# Side chains at a minibinder's interface with a putative amidase

The target is a putative amidase domain-containing protein from Bacilli.

Target sequence: MPTYNRMAAVAYANRWWDSFNPEYPVFRDDCTNFISQCLRAGGAPMRGAPNRGQGWWMIGQPERWSYSWSVAHSLRWYLETSTQGLRATRVSSASELQLGDVIFYDFTGDGRIDHSTIVTRIEQGVPYVNAHTSNSSDRIYTYEDSSAYTPNMQYYYYHIEDEF

Starting minibinder: LAMYRGLSDEEKVREAKKDQRNFLEQIIEEDELRDSPEYAADVLSAYRDLLSKNPFLSAEDKAAALARAEELLR

A model of the two together, with the target as the first chain:
């Protein structure tokens, strides 16, 4: 059974958090594209090409991608509904997360997903994350030091399933 | 859908309406393939699928959401 290689995903996140892998497109809002690249580095299979509304995928000729690859709401929706390949379970606290798991952020509590990150270190049950836009490495998951942070911050924690 | 777990029936409807709107708006705002000839059809296809999978939206809500999406993509 193919399995999520959490250490490969973390290694990718640590390699590319401050730069762009030339094998992939670069987006103005790159946070979800970066997370998708990390998941792919962990062995997550692409599915649904060439339908942009189905699955999770990216191709180079022509250069195209699913909405779930590049858009945070779409990736979250895919993780909520996927029954094959890249799959996840939403967990209720950060302490349930493992390396290579994903967090979505709603900074103002208005229901709009503003950001996404990948867990690259856990210290006494506290996750630290890497991200693009803004580039972050080994940052405490709470983002309380961000200028975008508000008291209404909402966190959505997704445990990526070990088997595809 | 785990994203609605623990909510009352009324809260599920309210959140579902908000989520479908946010999904559409974020795709439109962030998609970097909007100049492709397939763009509007791709967005509408993805949006129809999202709406069909949400049991907390009425048929009237889904129809209104699709009409709004068609207007935004003209």
């Amino acid at each position: 059974m193919p399995t999520y290689n959490r250490m490969a995903a973390v290694a990718y996140a640590n390699r590319w958090w401050d730069s762009f892998n030339p094998e992939y497109p670069v987006f103005r809002d790159d946070c979800t594209n970066f997370i998708s690249q990390c998941l792919r580095a962990g062995g997550a299979p692409m599915r649904g090409a060439p339908n942009r509304g189905q699955g999770w995928w990216m191709i180079g000729q022509p250069e195209r991608w699913s909405y779930s690859w590049s858009v945070a709401h779409s990736l979250r929706w895919y993780l909520e509904t996927s029954t094959q390949g890249l799959r996840a379970t939403r967990v209720s606290s950060a302490s349930e997360l493992q390396l290579g798991d994903v967090i979505f952020y709603d900074f103002t509590g208005d229901g709009r997903i503003d950001h996404s990150t990948i867990v690259t270190r856990i210290e006494q049950g506290v996750p630290y994350v890497n991200a693009h836009t803004s580039n972050s490495s080994d940052r405490i998951y709470t983002y309380e030091d961000s200028s975008a942070y508000t008291p209404n911050m909402q966190y959505y924690y997704y445990h990526i399933e070990d088997e595809f | 859908l785990a994203m609605y777990r623990g909510l009352s029936d009324e809260e599920k409807v309210r959140e579902a309406k908000k989520d479908q709107r946010n999904f559409l708006e974020q795709i439109i705002e962030e998609d970097e393939l909007r100049d492709s000839p397939e763009y509007a059809a791709d967005v509408l296809s993805a949006y129809r699928d999202l709406l069909s999978k949400n049991p907390f939206l009425s048929a009237e809500d889904k129809a209104a959401a699709l009409a709004r999406a068609e207007e935004l993509l003209r």

All structures and outcomes here are computed rather than measured, with changes in binding reflecting how a structure-predicting model rated each variant's interface.

## The end of helix 1 and the adjoining loop

The first trial, Q26N in the binder's helix 1, was predicted to weaken binding sharply. Q26 had packed against the target's V71 and H73 and hydrogen-bonded to the backbone of H73 and I113. Asparagine kept the H73 packing and found a hydrogen bond to the target's R112, but lost the rest. It has the same amide on a chain one carbon shorter, probably too short to reach that backbone.

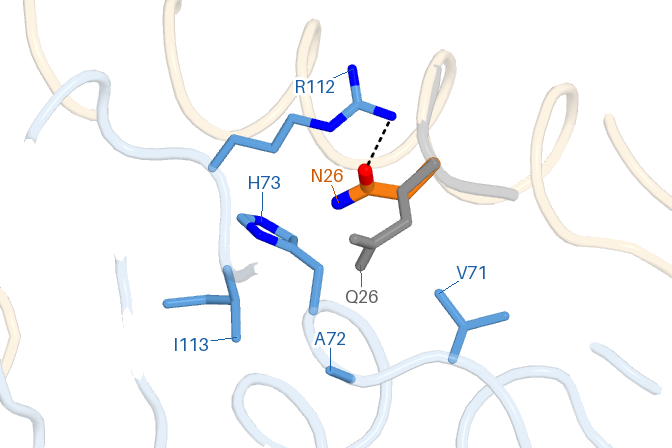
Q26N near the target's V71, H73, R112 and I113, with the old side chain in gray, the new one in orange and target residues in blue. Throughout, dashed lines are the polar contacts of just the one model drawn; the text goes by what most predictions agree on, which may be fewer bonds.

With I27M, one position along, computed binding went up. Both side chains packed against the target's Y67, so the partner was unchanged. Methionine is unbranched and flexible, and may have settled against the ring more comfortably. This variant became the parent, the design on which further substitutions were made.

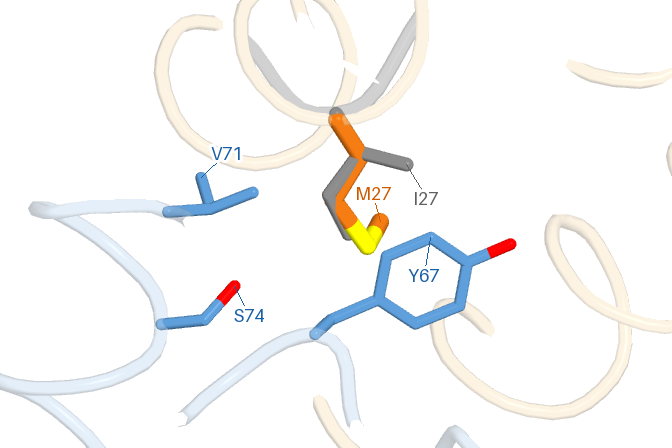
I27M with the target's Y67, V71 and S74.

L33Q, in the loop after helix 1, was strongly disfavored by the calculation. Leucine had nestled against the target's R52, R64 and W65, whereas glutamine held no lasting contact. Arginine has a hydrocarbon stem beneath its charged tip, so these residues can offer a greasy surface that likely suited leucine better than an amide.

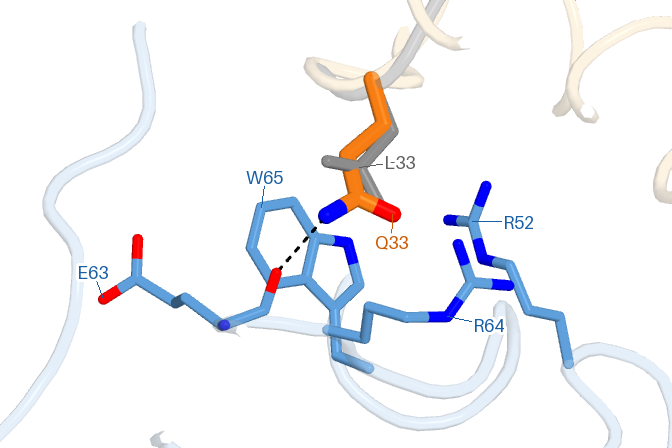
L33Q beside the target's R52, E63, R64 and W65.

Back in helix 1, E30F underperformed badly in silico. The binder's E30 had lain against the target's D29, an apparently awkward pairing of negative charges. Phenylalanine removed that pairing and packed on the target's F27, W65, S70 and V71. These changes looked helpful, and the contacts did not explain the loss.

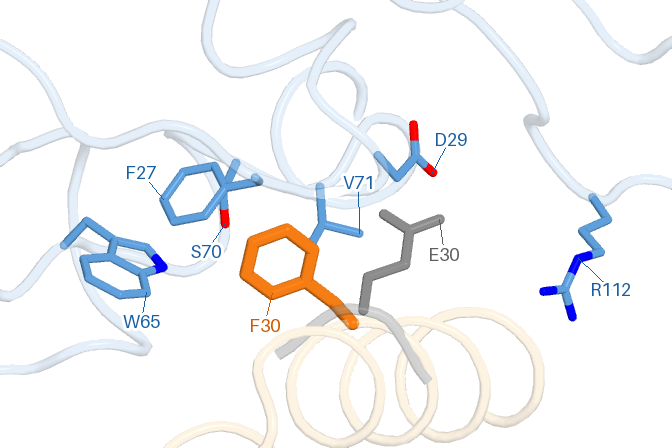
E30F among the target's F27, D29, W65, S70, V71 and R112.

## The N-terminus, the loop and helix 1

M3F, in the binder's N-terminal segment, sent computed binding steeply down. M3 had packed against the target's R76, W77 and E80 while its backbone hydrogen-bonded to E80 and R90. Phenylalanine kept the packing partners but lost the hydrogen bonds. A rigid ring may have displaced the main chain, showing how a side chain can affect bonds it does not make itself.

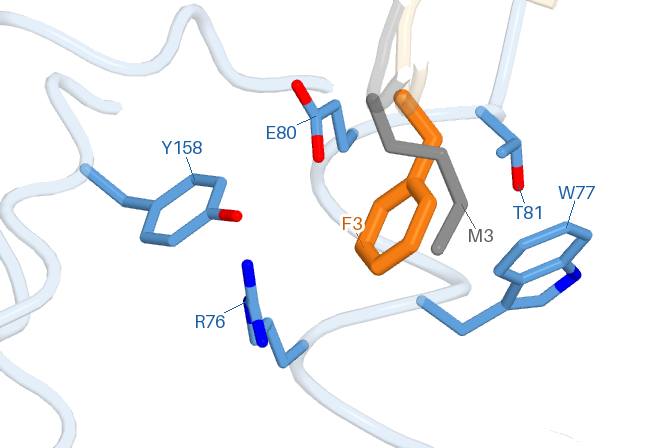
M3F near the target's R76, W77, E80 and Y158, with the old binder laid onto the new pose.

The next trial, L33K, was predicted to weaken binding greatly. Lysine left the patch formed by the target's R52, R64 and W65 and rested against its R28 instead, and contacts shifted at the binder's Q26 and E30. As with glutamine, lost hydrophobic packing was the likely cause, perhaps compounded by repulsion from the arginines.

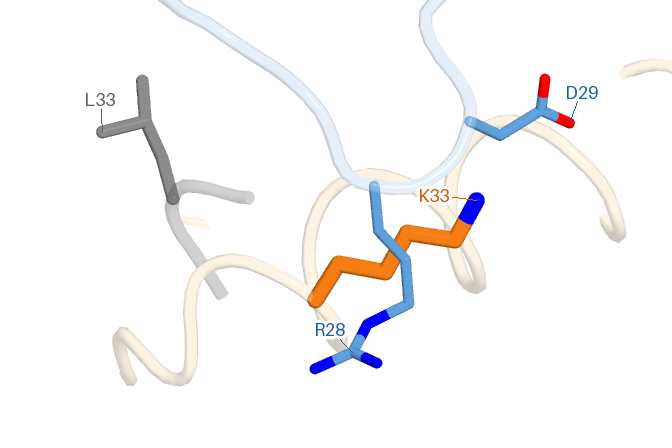
L33K with the target's R28 and D29, the old binder laid onto the new pose.

E30Y was disfavored by the calculation, though less severely than E30F. Tyrosine stayed against the target's D29 without the like charge and hydrogen-bonded to its R112. That bond may have softened the loss, but why glutamate did better than either aromatic residue remained unclear.

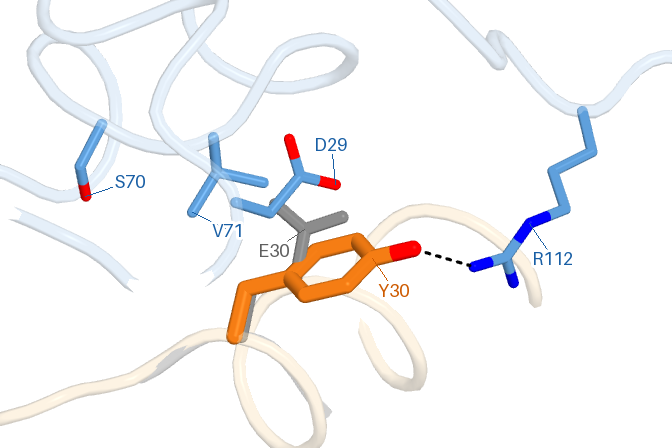
E30Y beside the target's D29, S70, V71 and R112.

For E29I, also in helix 1, computed binding fell a long way. The binder's E29 had formed a salt bridge with the target's R112, which isoleucine only grazed. The binder's E25 picked up a bridge to the same arginine, but the rearranged interface apparently could not make up for the original pair.

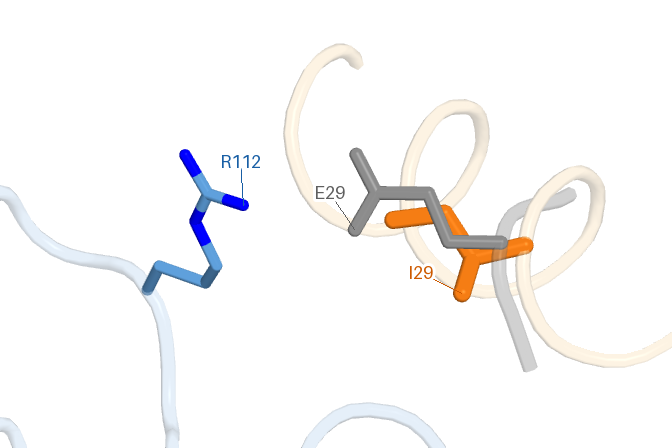
E29I next to the target's R112.

M3K was heavily disfavored by the calculation. The model could not place this variant on the target with confidence, so there were no reliable new contacts to compare. Lysine is flexible like methionine, but its charge may have been unwelcome near the target's R76 and R90.

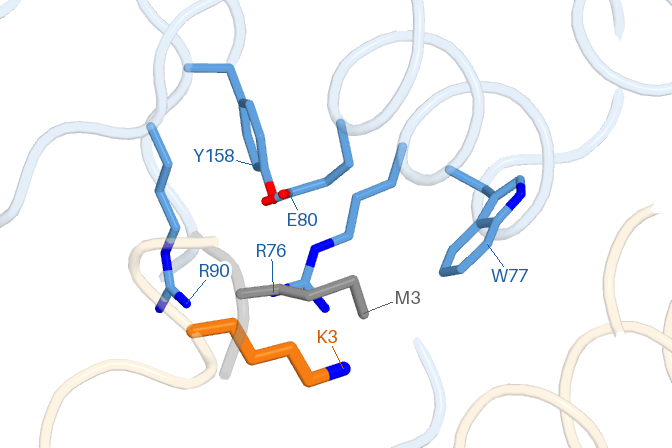
M3K near the target's R76, W77, E80 and R90, with the variant laid onto the earlier design's pose.

M3W likewise underperformed by a wide margin in silico, and its position on the target was also uncertain. Taken with phenylalanine and lysine, tryptophan suggested that the site beside the target's R76, W77 and E80 preferred a side chain that was both slender and uncharged.

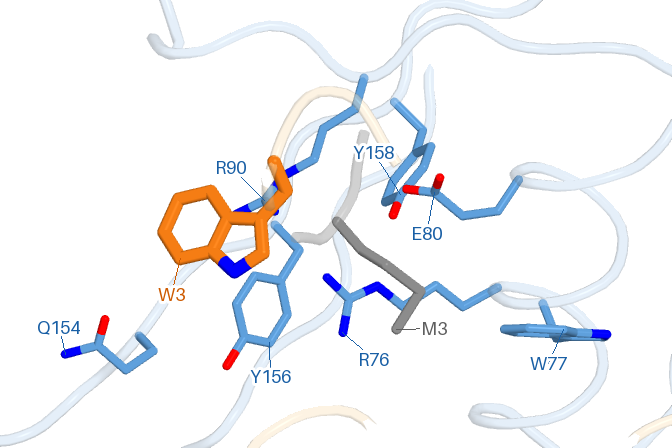
M3W near the target's R76, W77, E80 and Y158, with the variant laid onto the earlier design's pose.

## Helix 2

L50F, in the binder's second helix, was predicted to strengthen binding. Leucine had packed against the target's W77, and phenylalanine did too, plausibly offering the indole ring a broader, flatter surface. Elsewhere, the binder's Q26 gained packing against the target's R112. This variant, carrying both I27M and L50F, became the parent.

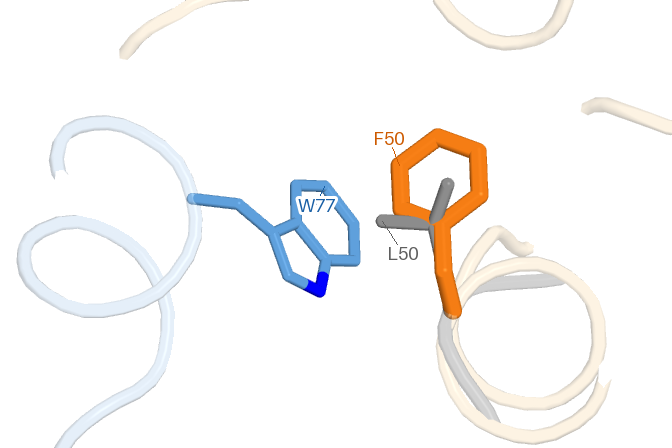
L50F against the target's W77.

Earlier in the same helix, D42S brought computed binding down. D42 had formed a salt bridge with the target's R64 and packed against R52 and Y67. Serine made only a hydrogen bond to Y67. A small, neutral hydroxyl was probably a poor exchange for a carboxylate beside these arginines.

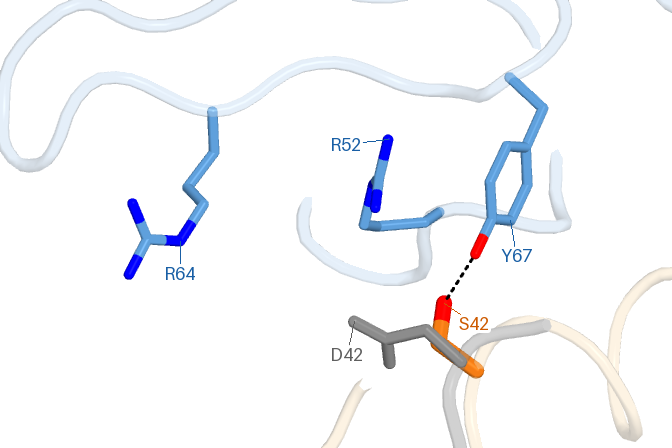
D42S with the target's R52, R64 and Y67.

## Along helix 1 and into the loop

The calculation strongly disfavored E29L. Like isoleucine, leucine hardly reached the target's R112, and the binder's E25 again formed a salt bridge in place of E29. Moving the branch in the side chain did not help, which pointed to the missing charge as the problem.

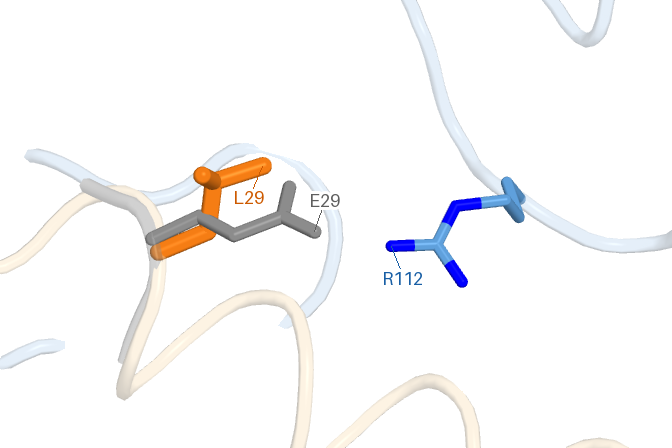
E29L next to the target's R112.

L33K, tried again on the parent that now carried F50, once more lowered computed binding sharply. Lysine abandoned the target's R52, R64 and W65 and lay against R28, positive charge beside positive charge. The binder's E32 also lost its salt bridge to that arginine. The change in helix 2 had evidently not made the loop more tolerant.

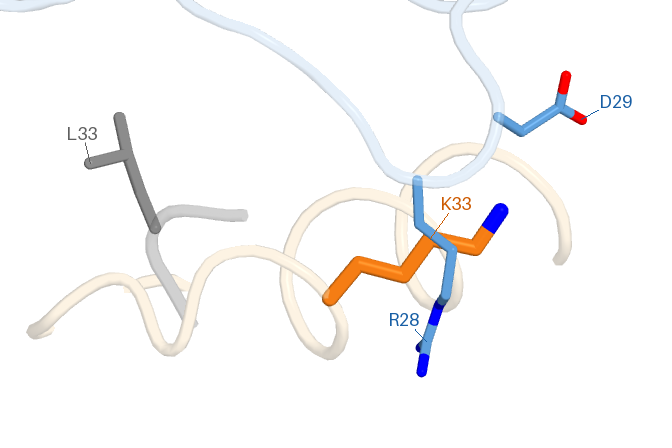
L33K beside the target's R28 and D29, with the old binder laid onto the new pose.

K18S, earlier in helix 1, left computed binding essentially unchanged. In the parent, lysine only brushed the target's D110, and serine did the same. Although opposite charges were near each other, this position seemed to contribute little. The parent kept K18.

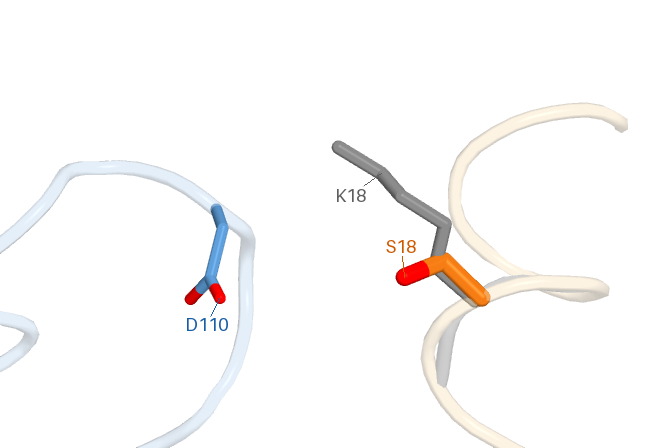
K18S near the target's D110.

Q26I underperformed the parent in silico. Isoleucine retained packing on the target's H73 and R112 but lost V71, and its hydrocarbon side chain could not hydrogen-bond to the backbone of H73 or I113. The binder's N22 also lost its bond to the backbone of the target's G111. Together with Q26N, this suggested that the site needed both glutamine's reach and its amide.

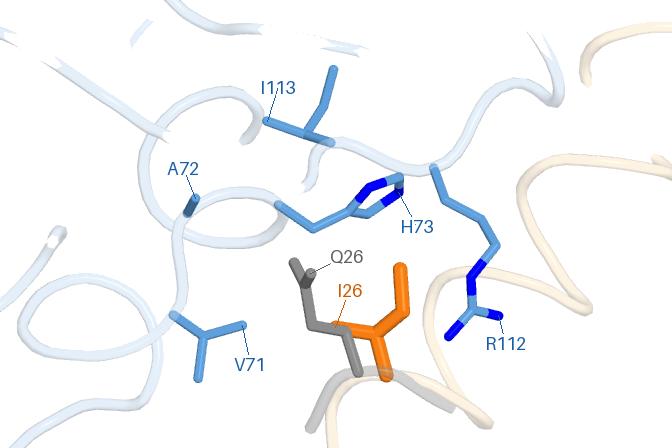
Q26I among the target's V71, H73, R112 and I113.

E29H was predicted to weaken binding considerably. Histidine made no persistent contact with the target, and the binder's E25 again took over the bridge to the target's R112. Histidine is polar but cannot normally supply a negative charge, so polarity alone appeared insufficient here.

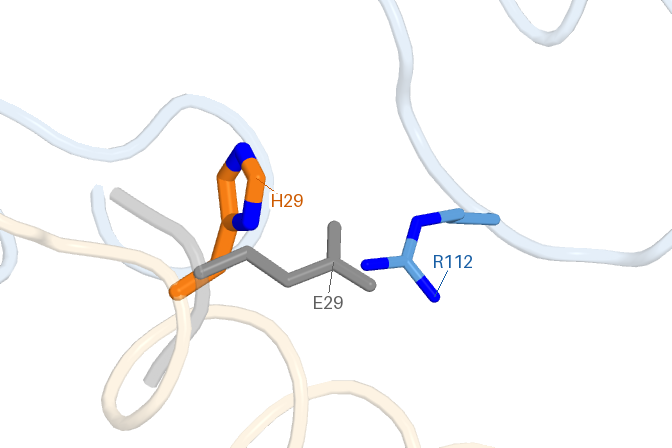
E29H next to the target's R112.

## The N-terminus and helix 2

L1Q, at the binder's very first residue, made computed binding go down. Leucine had packed against the target's W77 and E80, while glutamine found no stable partner. Backbone hydrogen bonds from the binder's A2 to the target's E80, and from M3 to the target's R90, also disappeared. The leucine may have pinned down a flexible terminus so that its neighbors could bond.

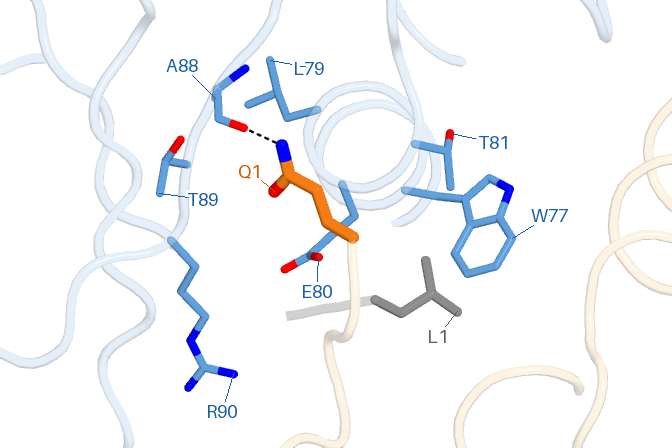
L1Q near the target's W77, E80, T81 and R90.

D42K, in helix 2, was strongly disfavored by the calculation, and the model gave no trustworthy placement for the complex. The substitution put a positive charge where aspartate had paired with the target's R64 and lain against R52. Repulsion would fit the progression from aspartate through neutral serine to lysine, though without a reliable structure this remained an inference.

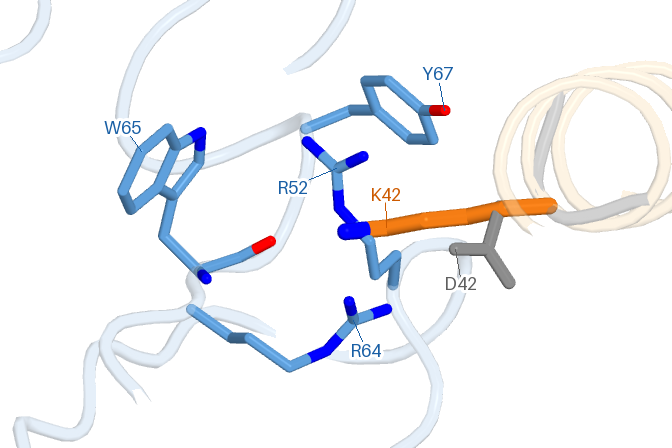
D42K near the target's R52, R64, W65 and Y67, with the variant laid onto the earlier design's pose.

## The whole interface

The best design carried I27M and L50F. It far outperformed the starting minibinder in silico, and its interface was predicted with confidence.

Final sequence: LAMYRGLSDEEKVREAKKDQRNFLEQMIEEDELRDSPEYAADVLSAYRDFLSKNPFLSAEDKAAALARAEELLR

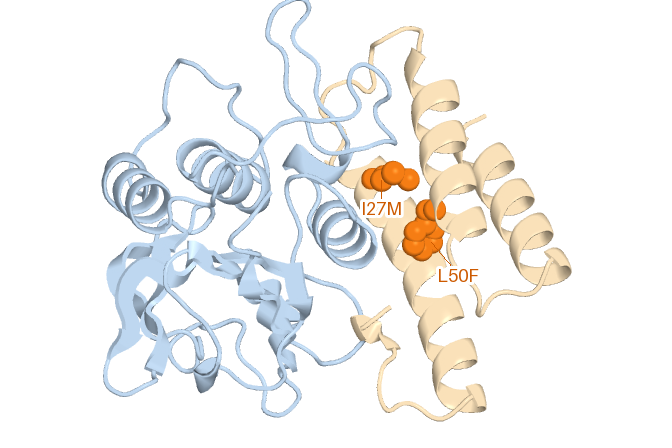
The final complex, with the target in pale blue, the binder in pale orange and the side chains that differ from the start as orange spheres.

The predictions favored well-fitted hydrophobic side chains against the target's aromatic residues: methionine at binder position 27 on Y67, phenylalanine at 50 on W77, and leucine at 33 on W65 and the neighboring arginines. At the N-terminus they favored leucine at 1 and methionine at 3, beside the target's W77 and E80, where the binder's backbone also formed hydrogen bonds. The binder's F23 packed on the target's W77 too, but was never varied.

Among polar residues, the calculation preferred glutamine at binder position 26, long enough to reach the backbone of the target's H73 and I113. It also preferred acids facing the target's arginines, with glutamate at 29 for R112 and aspartate at 42 for R64. Binder position 18 seemed to matter little, judging from a single substitution.

The predictions argued against removing those acids, putting lysine at binder positions 3, 33 or 42, or replacing the leucines at 1 and 33 with glutamine. Aromatic rings were favored only selectively: phenylalanine helped at 50, but rings at 3 and 30 lowered computed binding, even where they removed an apparent charge conflict.